Interviewer: The target is a (2Fe-2S) ferredoxin domain-containing protein from Victivallis. Every structure and binding outcome discussed here is computed, and none has been measured.
Target sequence: MAKPKIVICLGSSCFARGNEENIRVVEAYLAENSYRDEVEVELSGTLCQARCADGPNVIIDGVTYSKVDPGVMLDLLRKTLPPRGN
Starting binder, the first baseline: SPSLQAQADILIEFDVIIRLLKEGGMSKKLIMNGIRTASEMLRENGFYDEALEVTSILIDFANAFDSPKEYKKFAKKMKKTEQKVINKMKAMN

Folding the sequences together gives this model.
Amino acid sequence: MAKPKIVICLGSSCFARGNEENIRVVEAYLAENSYRDEVEVELSGTLCQARCADGPNVIIDGVTYSKVDPGVMLDLLRKTLPPRGN
Amino acid sequence: SPSLQAQADILIEFDVIIRLLKEGGMSKKLIMNGIRTASEMLRENGFYDEALEVTSILIDFANAFDSPKEYKKFAKKMKKTEQKVINKMKAMN
Repeated sequence: MAKPKIVICLGSSCFARGNEENIRVVEAYLAENSYRDEVEVELSGTLCQARCADGPNVIIDGVTYSKVDPGVMLDLLRKTLPPRGN
Repeated sequence: SPSLQAQADILIEFDVIIRLLKEGGMSKKLIMNGIRTASEMLRENGFYDEALEVTSILIDFANAFDSPKEYKKFAKKMKKTEQKVINKMKAMN
């Protein structure tokens, strides 16, 4: 089973729009729901296209999501990685 | 010579990695991916000596004990290299 991959863009447009906080949201979610060994998270600033007016951008399994604030980030995480409660 | 955008992107990568190292609580793999990206960005933009330094830091970090004390040590190493890059960028501009 292929691991889900989340790429968080750190290009200056995405950084200015707050994508750094999304790193903390993702890492906390993966830890709290026991997904750390099942998901790969990358930080990438060099793959930014010029002028990403739609930032912050996050890529999940090759699909780019725009305007991802922390609430949207949580929604995307819950959709792709269901919460694990026992 | 690298554009102002590329210069900003490099410094942001460093600053985020340094902050995450100091904070703790991030997975070792995430930090390693960030350090590797910083080395690649440096190399792509002509900062060859600093790219080699960051690759050396990555290798040492991969072998280091996973503790807050070690992470703070690596934050200092990354900051020293970042300062060298900042100094070179000032000379360009």

Interviewer: The first candidate is Q5K + D9E + L20A + L30I. On the binder's first helix, Q5 sits at the edge of target S12, D9 hydrogen-bonds to S12 and its backbone, and L20 packs on target I23. On the second helix, L30 covers target E27, V41 and L43. Do these swaps make a weaker binder?

Designer: Yes, much weaker by prediction, so the baseline stays. The model can't place this candidate reliably, so there are no new contacts to read. One plausible factor is L20A, which trims apolar bulk facing I23, but the four swaps aren't separated.

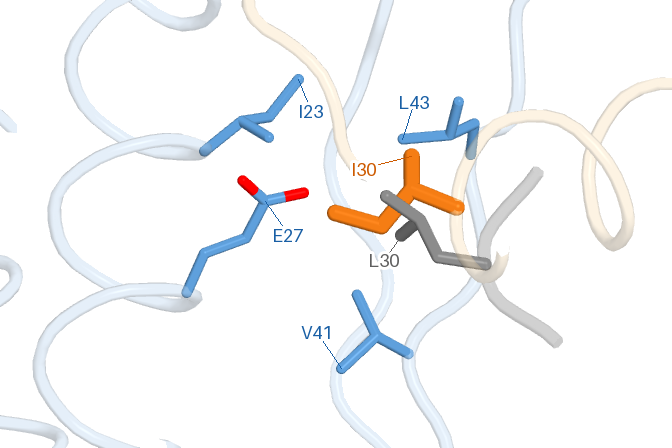
Close-up of L30I, with the old side chain gray, the new one orange and the target's I23, E27, V41 and L43 blue. Here and below, any dashes link polar atoms that lie close in one sampled model; the text follows the consensus of the predictions, so the two can differ.

Interviewer: Now D9S + V16Y + R19Y + T37S, again on the starting design. Besides D9's bonds to target S12, V16 packs on target L10 and F15, R19 forms a salt bridge with target E20 while lying near target R24, and T37 on helix 2 hydrogen-bonds to the backbone of target L43. Gain, loss or neutral?

Designer: A predicted loss, and a large one; the baseline is unchanged. Again the modelled complex is too uncertain to show what the new residues touch. R19Y removes the positive charge that pairs with E20, which may contribute.

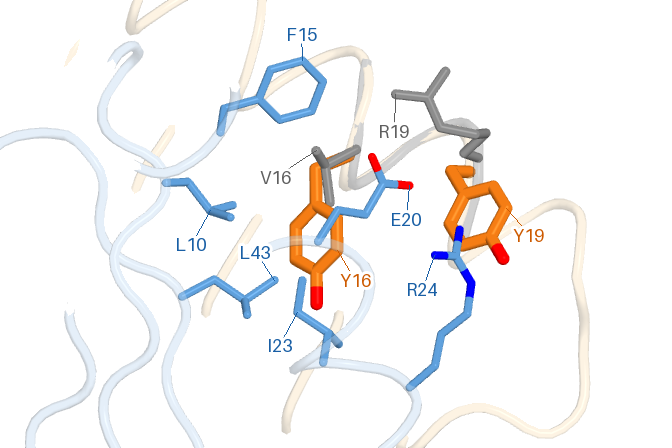
Close-up of V16Y and R19Y laid onto the earlier design's pose, with the target's L10, F15, E20, I23, R24 and L43.

Interviewer: Next, A8D + E13M, both on helix 1. A8 only grazes target S12, and E13 sits at the margin of target L10, L43 and G45. How is the predicted favourability of binding affected?

Designer: It goes up by a wide margin, and this candidate becomes the baseline. M13 now packs on L10 and L43, while D8 makes no lasting contact. Nearby, the binder's N33 moves its hydrogen bond from the backbone of target V41 to that of L43 and packs on target E42, and the binder's M41 reaches G45. An apolar side chain probably suits the two leucines better than a charged one, though A8D came along too.

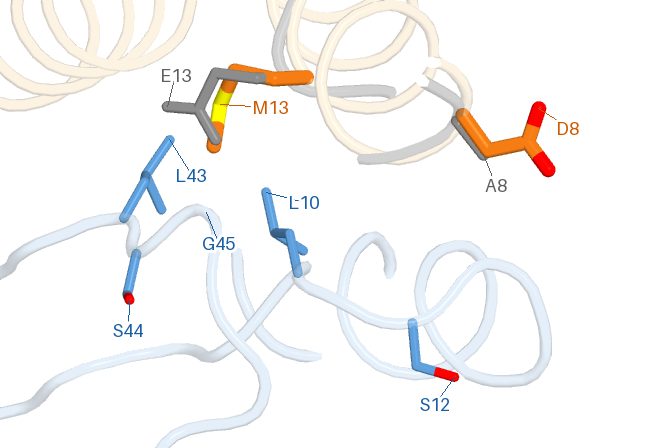
Close-up of E13M and A8D, with the target's L10, S12, L43, S44 and G45.

Interviewer: Then E44N + K69E, on helices 2 and 4. Neither old residue holds any contact with the target. Is this a favourable change for binding?

Designer: Neither favourable nor harmful, according to the prediction, and the baseline stays. N44 and E69 don't contact the target either, which fits the flat result.

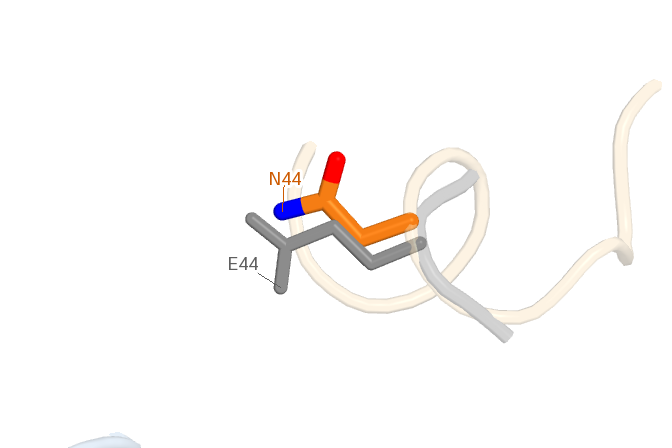
Close-up of E44N, where no target residue is near enough to be drawn.

Interviewer: The next candidate is I12V + V16I + L20A + E23N, all along helix 1. In the baseline, I12 packs on target S12 and S13, V16 on L10 and E20, and L20 on I23. E23 packs on target R24 and forms a salt bridge with it. Is the result a weaker binder?

Designer: Yes, far weaker by prediction; the baseline holds. V12 shifts to target S13 and A16, and I16 keeps V16's contacts, but A20 and N23 keep no steady hold. The binder's G25 also loses its backbone hydrogen bond to target R36. Losing both the apolar cover on I23 and the charge pair with R24 is a likely reason, though the model can't divide the blame.

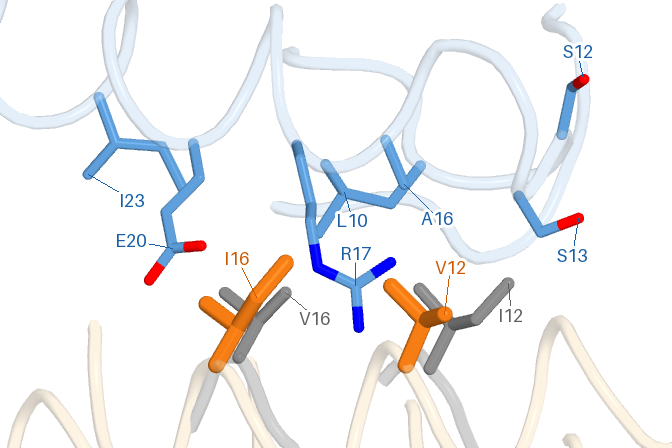
Close-up of V16I and I12V, with the target's L10, S12, S13, A16, R17, E20 and I23.

Interviewer: How would you label D9H + I12L + E23Q + K29Y? D9 is now only marginally near target G11, S12 and G45. I12 and E23 are as you described, and K29 on helix 2 hydrogen-bonds to the backbones of target R36 and V39.

Designer: Loss, and a large one in the prediction, so nothing carries forward. H9 does gain packing on G11 and a hydrogen bond to its backbone, and L12 moves to S13 and A16. Q23 keeps only a hydrogen bond to R24, and Y29 makes no steady contact. Swapping a charge pair for a neutral hydrogen bond may cost binding at R24, but D9H itself can't be judged from this mixture.

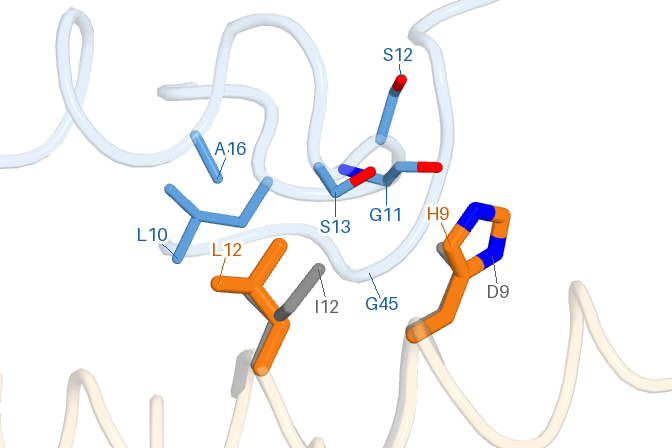
Close-up of I12L and D9H, with the target's L10, G11, S12, S13, A16 and G45.

Interviewer: And R19M + E23D? R19 packs on target E20 and pairs with its charge, while lying close to target R17. E23 packs on and pairs with R24. What happens to predicted favourability?

Designer: It goes down, plainly rather than drastically, and the baseline stays. M19 packs on E20 and R24 but can't form a salt bridge. The shorter D23 keeps its charge pair with R24 but loses the packing, and the binder's L20 lets go of I23. Loss of the positive charge facing E20 is a reasonable explanation, though not an isolated one.

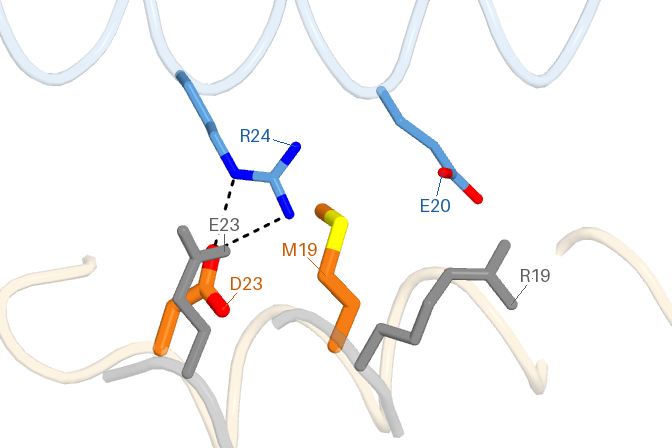
Close-up of R19M and E23D, with the target's E20 and R24.

Interviewer: Now M13Q + N33R. M13 packs on target L10 and L43. N33, on helix 2, packs on target E42 and hydrogen-bonds to the backbone of L43. Would you call this favourable for binding?

Designer: Strongly unfavourable, the model predicts, and the baseline is kept. Q13 hydrogen-bonds to L43's backbone but no longer packs on the leucines. R33 gains salt bridges with target E40 and E42, though it also lies near target K5. The new charge pairs evidently don't rescue the candidate; a polar side chain between L10 and L43 may be part of the problem.

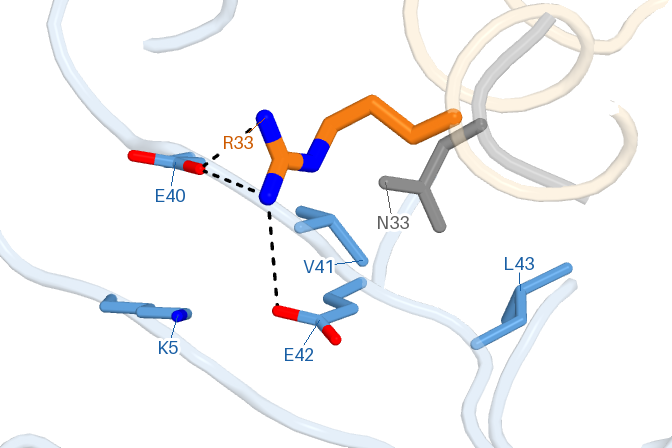
Close-up of N33R, with the target's K5, E40, V41, E42 and L43.

Interviewer: Next is L20F + Y48D + F65A + T81V. L20 packs on target I23, while Y48, F65 and T81 lie away from the target. Does this weaken the binder?

Designer: It does, by a clear margin in the prediction, so the baseline remains. F20 still covers I23 and adds E20, but the binder's V16 loses its packing on E20, and G25 its backbone bond to R36. The larger ring may disturb its neighbours. The three distant swaps could matter too, and the contacts can't tell us.

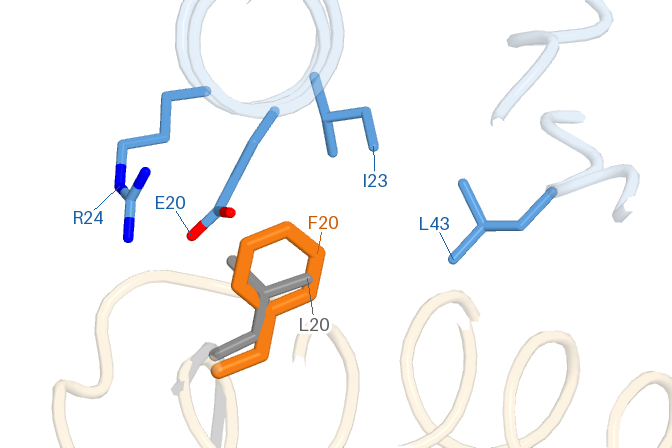
Close-up of L20F, with the target's E20, I23, R24 and L43.

Interviewer: Here is D9H again, now with T37I. D9 sits marginally near target G11, S12 and G45, and T37 hydrogen-bonds to the backbone of L43. Gain, loss or neutral?

Designer: A predicted gain, and a clear one: this is the new baseline. H9's side chain hydrogen-bonds to the backbones of L10 and S12 and packs on G11 and S12, while its own backbone bonds to S13. D8 now hydrogen-bonds to S13 and pairs with target R17. I37 packs on L43, S44 and G45. Some contacts elsewhere disappear, including V16's packing on L10. Apolar I37 probably suits L43, but the two swaps share the credit.

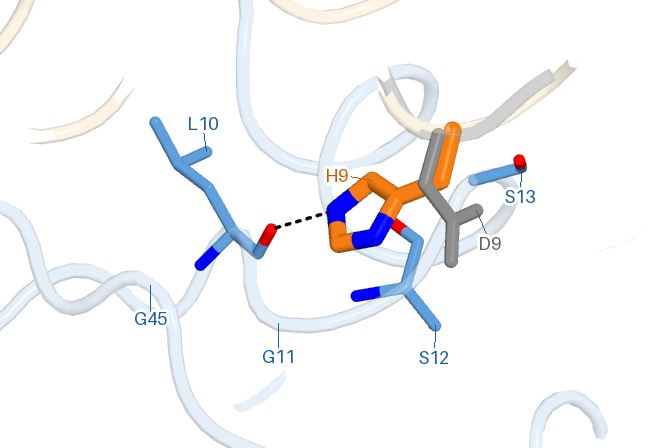
Close-up of D9H, the old binder laid onto the new pose, with the target's L10, G11, S12, S13 and G45.

Interviewer: From that baseline comes V16I + G25K + D60E + Q83K. V16 packs on target E20, G25 is at the fringe of E27 and R36, and the other two are clear of the target. How does predicted favourability move?

Designer: Up, clearly, and the baseline moves with it. I16 keeps E20 and adds target A16, perhaps because its side chain is slightly larger. K25 stays peripheral near R36, and E60 and K83 touch nothing. Those contacts explain only part of the gain, and no single swap can claim it.

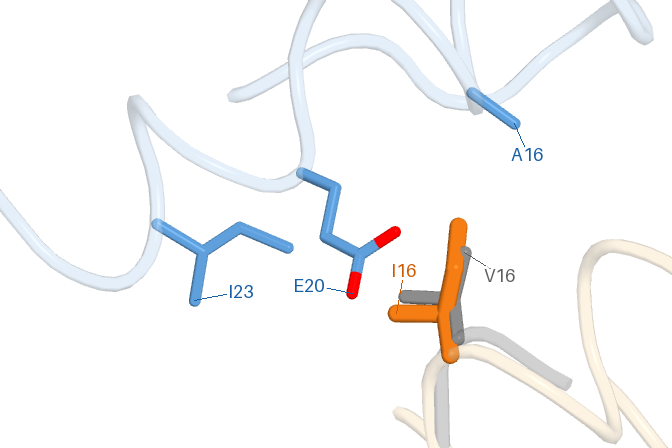
Close-up of V16I, with the target's A16, E20 and I23.

Interviewer: What about D8L + H9R + L20R + L30V? D8 and H9 hold the S12 region and R17 as you described. L20 packs on target I23 and R24, and L30 on I23, E27 and L43. Is it a favourable change?

Designer: No, highly unfavourable by prediction, and the baseline stands. The model offers no dependable arrangement, so the new contacts are unknown. L20R would put a positive charge where L20 met R24, a possible source of repulsion among several candidates.

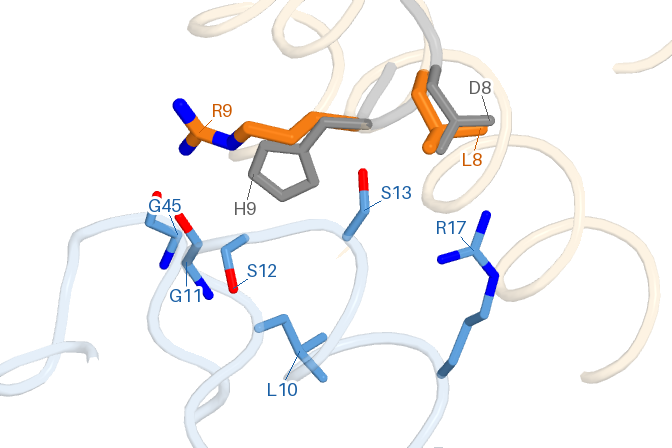
Close-up of H9R and D8L laid onto the earlier design's pose, with the target's L10, G11, S12, S13, R17 and G45.

Interviewer: Then G34D + I37V, both on helix 2. G34 lies at the edge of target L43, and I37 packs on L43, S44 and G45. Is this a weaker binder?

Designer: Yes, far weaker as modelled; the baseline is retained. The predicted placement is too unsure to interpret. G34D brings a charge and extra bulk towards apolar L43, which may hurt, while I37V is a milder trim.

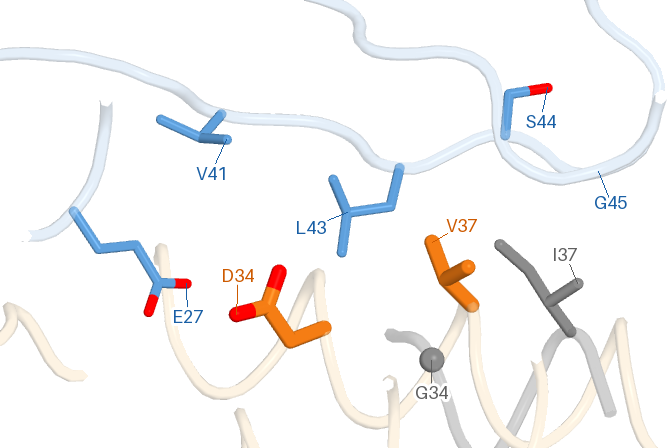
Close-up of I37V and G34D, with the target's E27, V41, L43, S44 and G45.

Interviewer: Consider K25R + M26K, in the loop after helix 1. K25 is peripheral to target R36, and M26 packs on R24 and E27. What label does it get?

Designer: Loss, predicted to be large, so the baseline doesn't change. R25 is as peripheral as K25 was. K26 keeps E27 but loses R24, perhaps because two positive charges sit poorly together. H9 also gives up its bonds to S12's backbone and S13, even though the binder's K29 gains a salt bridge with E40.

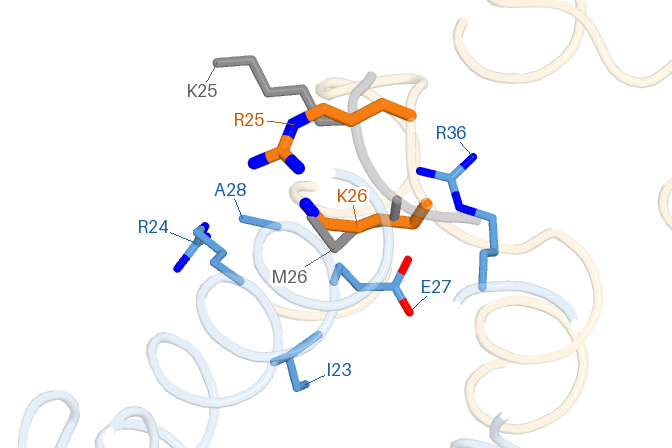
Close-up of M26K and K25R, with the target's I23, R24, E27, A28 and R36.

Interviewer: I16V + I37T reverses two earlier swaps. I16 packs on target A16 and E20, and I37 on L43, S44 and G45. Where does predicted favourability go?

Designer: Down, by a plain margin, and the baseline stays. V16 packs on L10 and E20, and T37 returns to a hydrogen bond with L43's backbone. D8 loses its salt bridge with R17, and H9 swaps its bonds to the L10 and S12 backbones for one to G11's. Less apolar cover at position 37 is a plausible cause, but the pair was tested together.

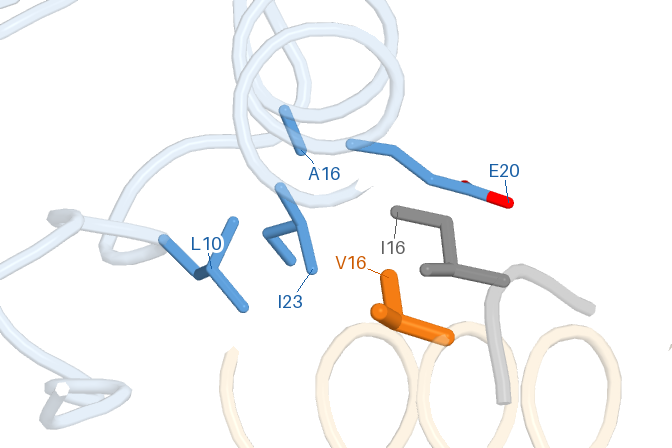
Close-up of I16V, with the target's L10, A16, E20 and I23.

Interviewer: Next, H9Y + I12E + E23R + M26N. H9 bonds around L10, S12 and S13, I12 packs on S13 and R17, E23 pairs with R24, and M26 packs on R24 and E27. Is that favourable?

Designer: No, the prediction is heavily unfavourable, and the baseline holds. Y9 bonds to the backbones of L10 and G45, E12 keeps only S13, and N26 only E27. R23 finds a salt bridge with E20 but now faces R24 with a like charge, a likely penalty within this group. D8's salt bridge with R17 is lost as well.

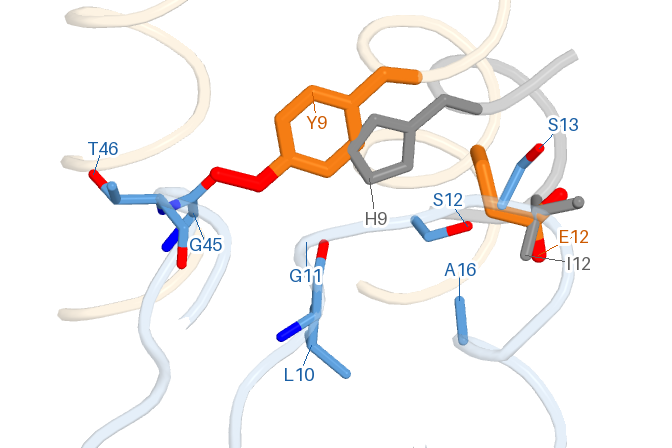
Close-up of H9Y and I12E, with the target's L10, G11, S12, S13, A16, G45 and T46.

Interviewer: And D8L + M13W + R19Y + S27D? D8 bonds to S13 and pairs with R17, M13 packs on L10, and R19 pairs with E20. In the loop, S27 hydrogen-bonds to E27 through both side chain and backbone and packs on R36. Weaker?

Designer: Yes, much weaker by prediction, and the baseline survives. W13 spreads over L10, L43, S44 and G45, and Y19 still packs on E20, but L8 and D27 make only marginal contact. Broader packing doesn't offset the rest, perhaps because the charge pairs with R17 and E20 are gone.

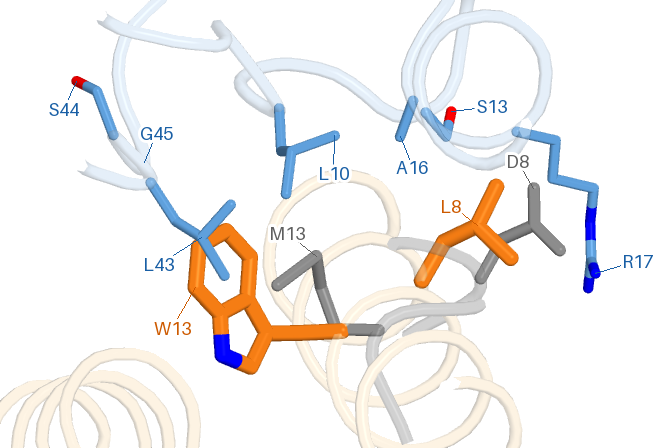
Close-up of M13W and D8L, with the target's L10, S13, A16, R17, L43, S44 and G45.

Interviewer: Which design finishes as the best?

Designer: The one that added V16I + G25K + D60E + Q83K to A8D + E13M and D9H + T37I. It is predicted to bind far better than the starting design, with a confidently modelled interface.
Final binder: SPSLQAQDHILIMFDIIIRLLKEGKMSKKLIMNGIRIASEMLRENGFYDEALEVTSILIEFANAFDSPKEYKKFAKKMKKTEKKVINKMKAMN

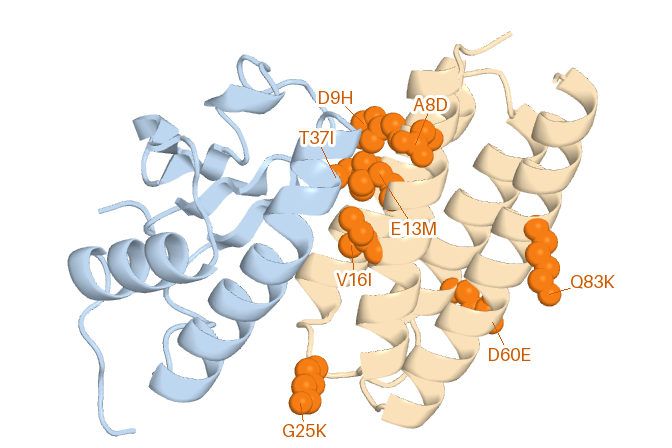
The whole final complex, with the target pale blue, the binder pale orange and the side chains that differ from the start as orange spheres.

Interviewer: So what does this target want from a binder?

Designer: The predictions favor a helix 1 that alternates charge pairs with apolar contacts. Keep D8 for S13 and R17, R19 for E20, and E23 for R24; every replacement tried at 19 or 23 sits in a losing candidate. H9 suits the L10 to S13 stretch in the final setting, though D9H also appears in one loser.

Between those, use apolar side chains of the right size: I12, M13, I16 and L20. Polar, smaller or bulkier substitutes at 13 and 20 all fall in losing groups. I16 is less certain, since V16I appears in both a loss and a gain.

In the loop, keep M26 and S27. On helix 2, L30 and I37 cover the apolar patch around L43, N33 bonds to its backbone, and G34 leaves room. Avoid like charges beside R24, and don't expect extra salt bridges or a larger ring to make up for lost fit. Most swaps were tested in groups, so these are leanings for each position, not proofs.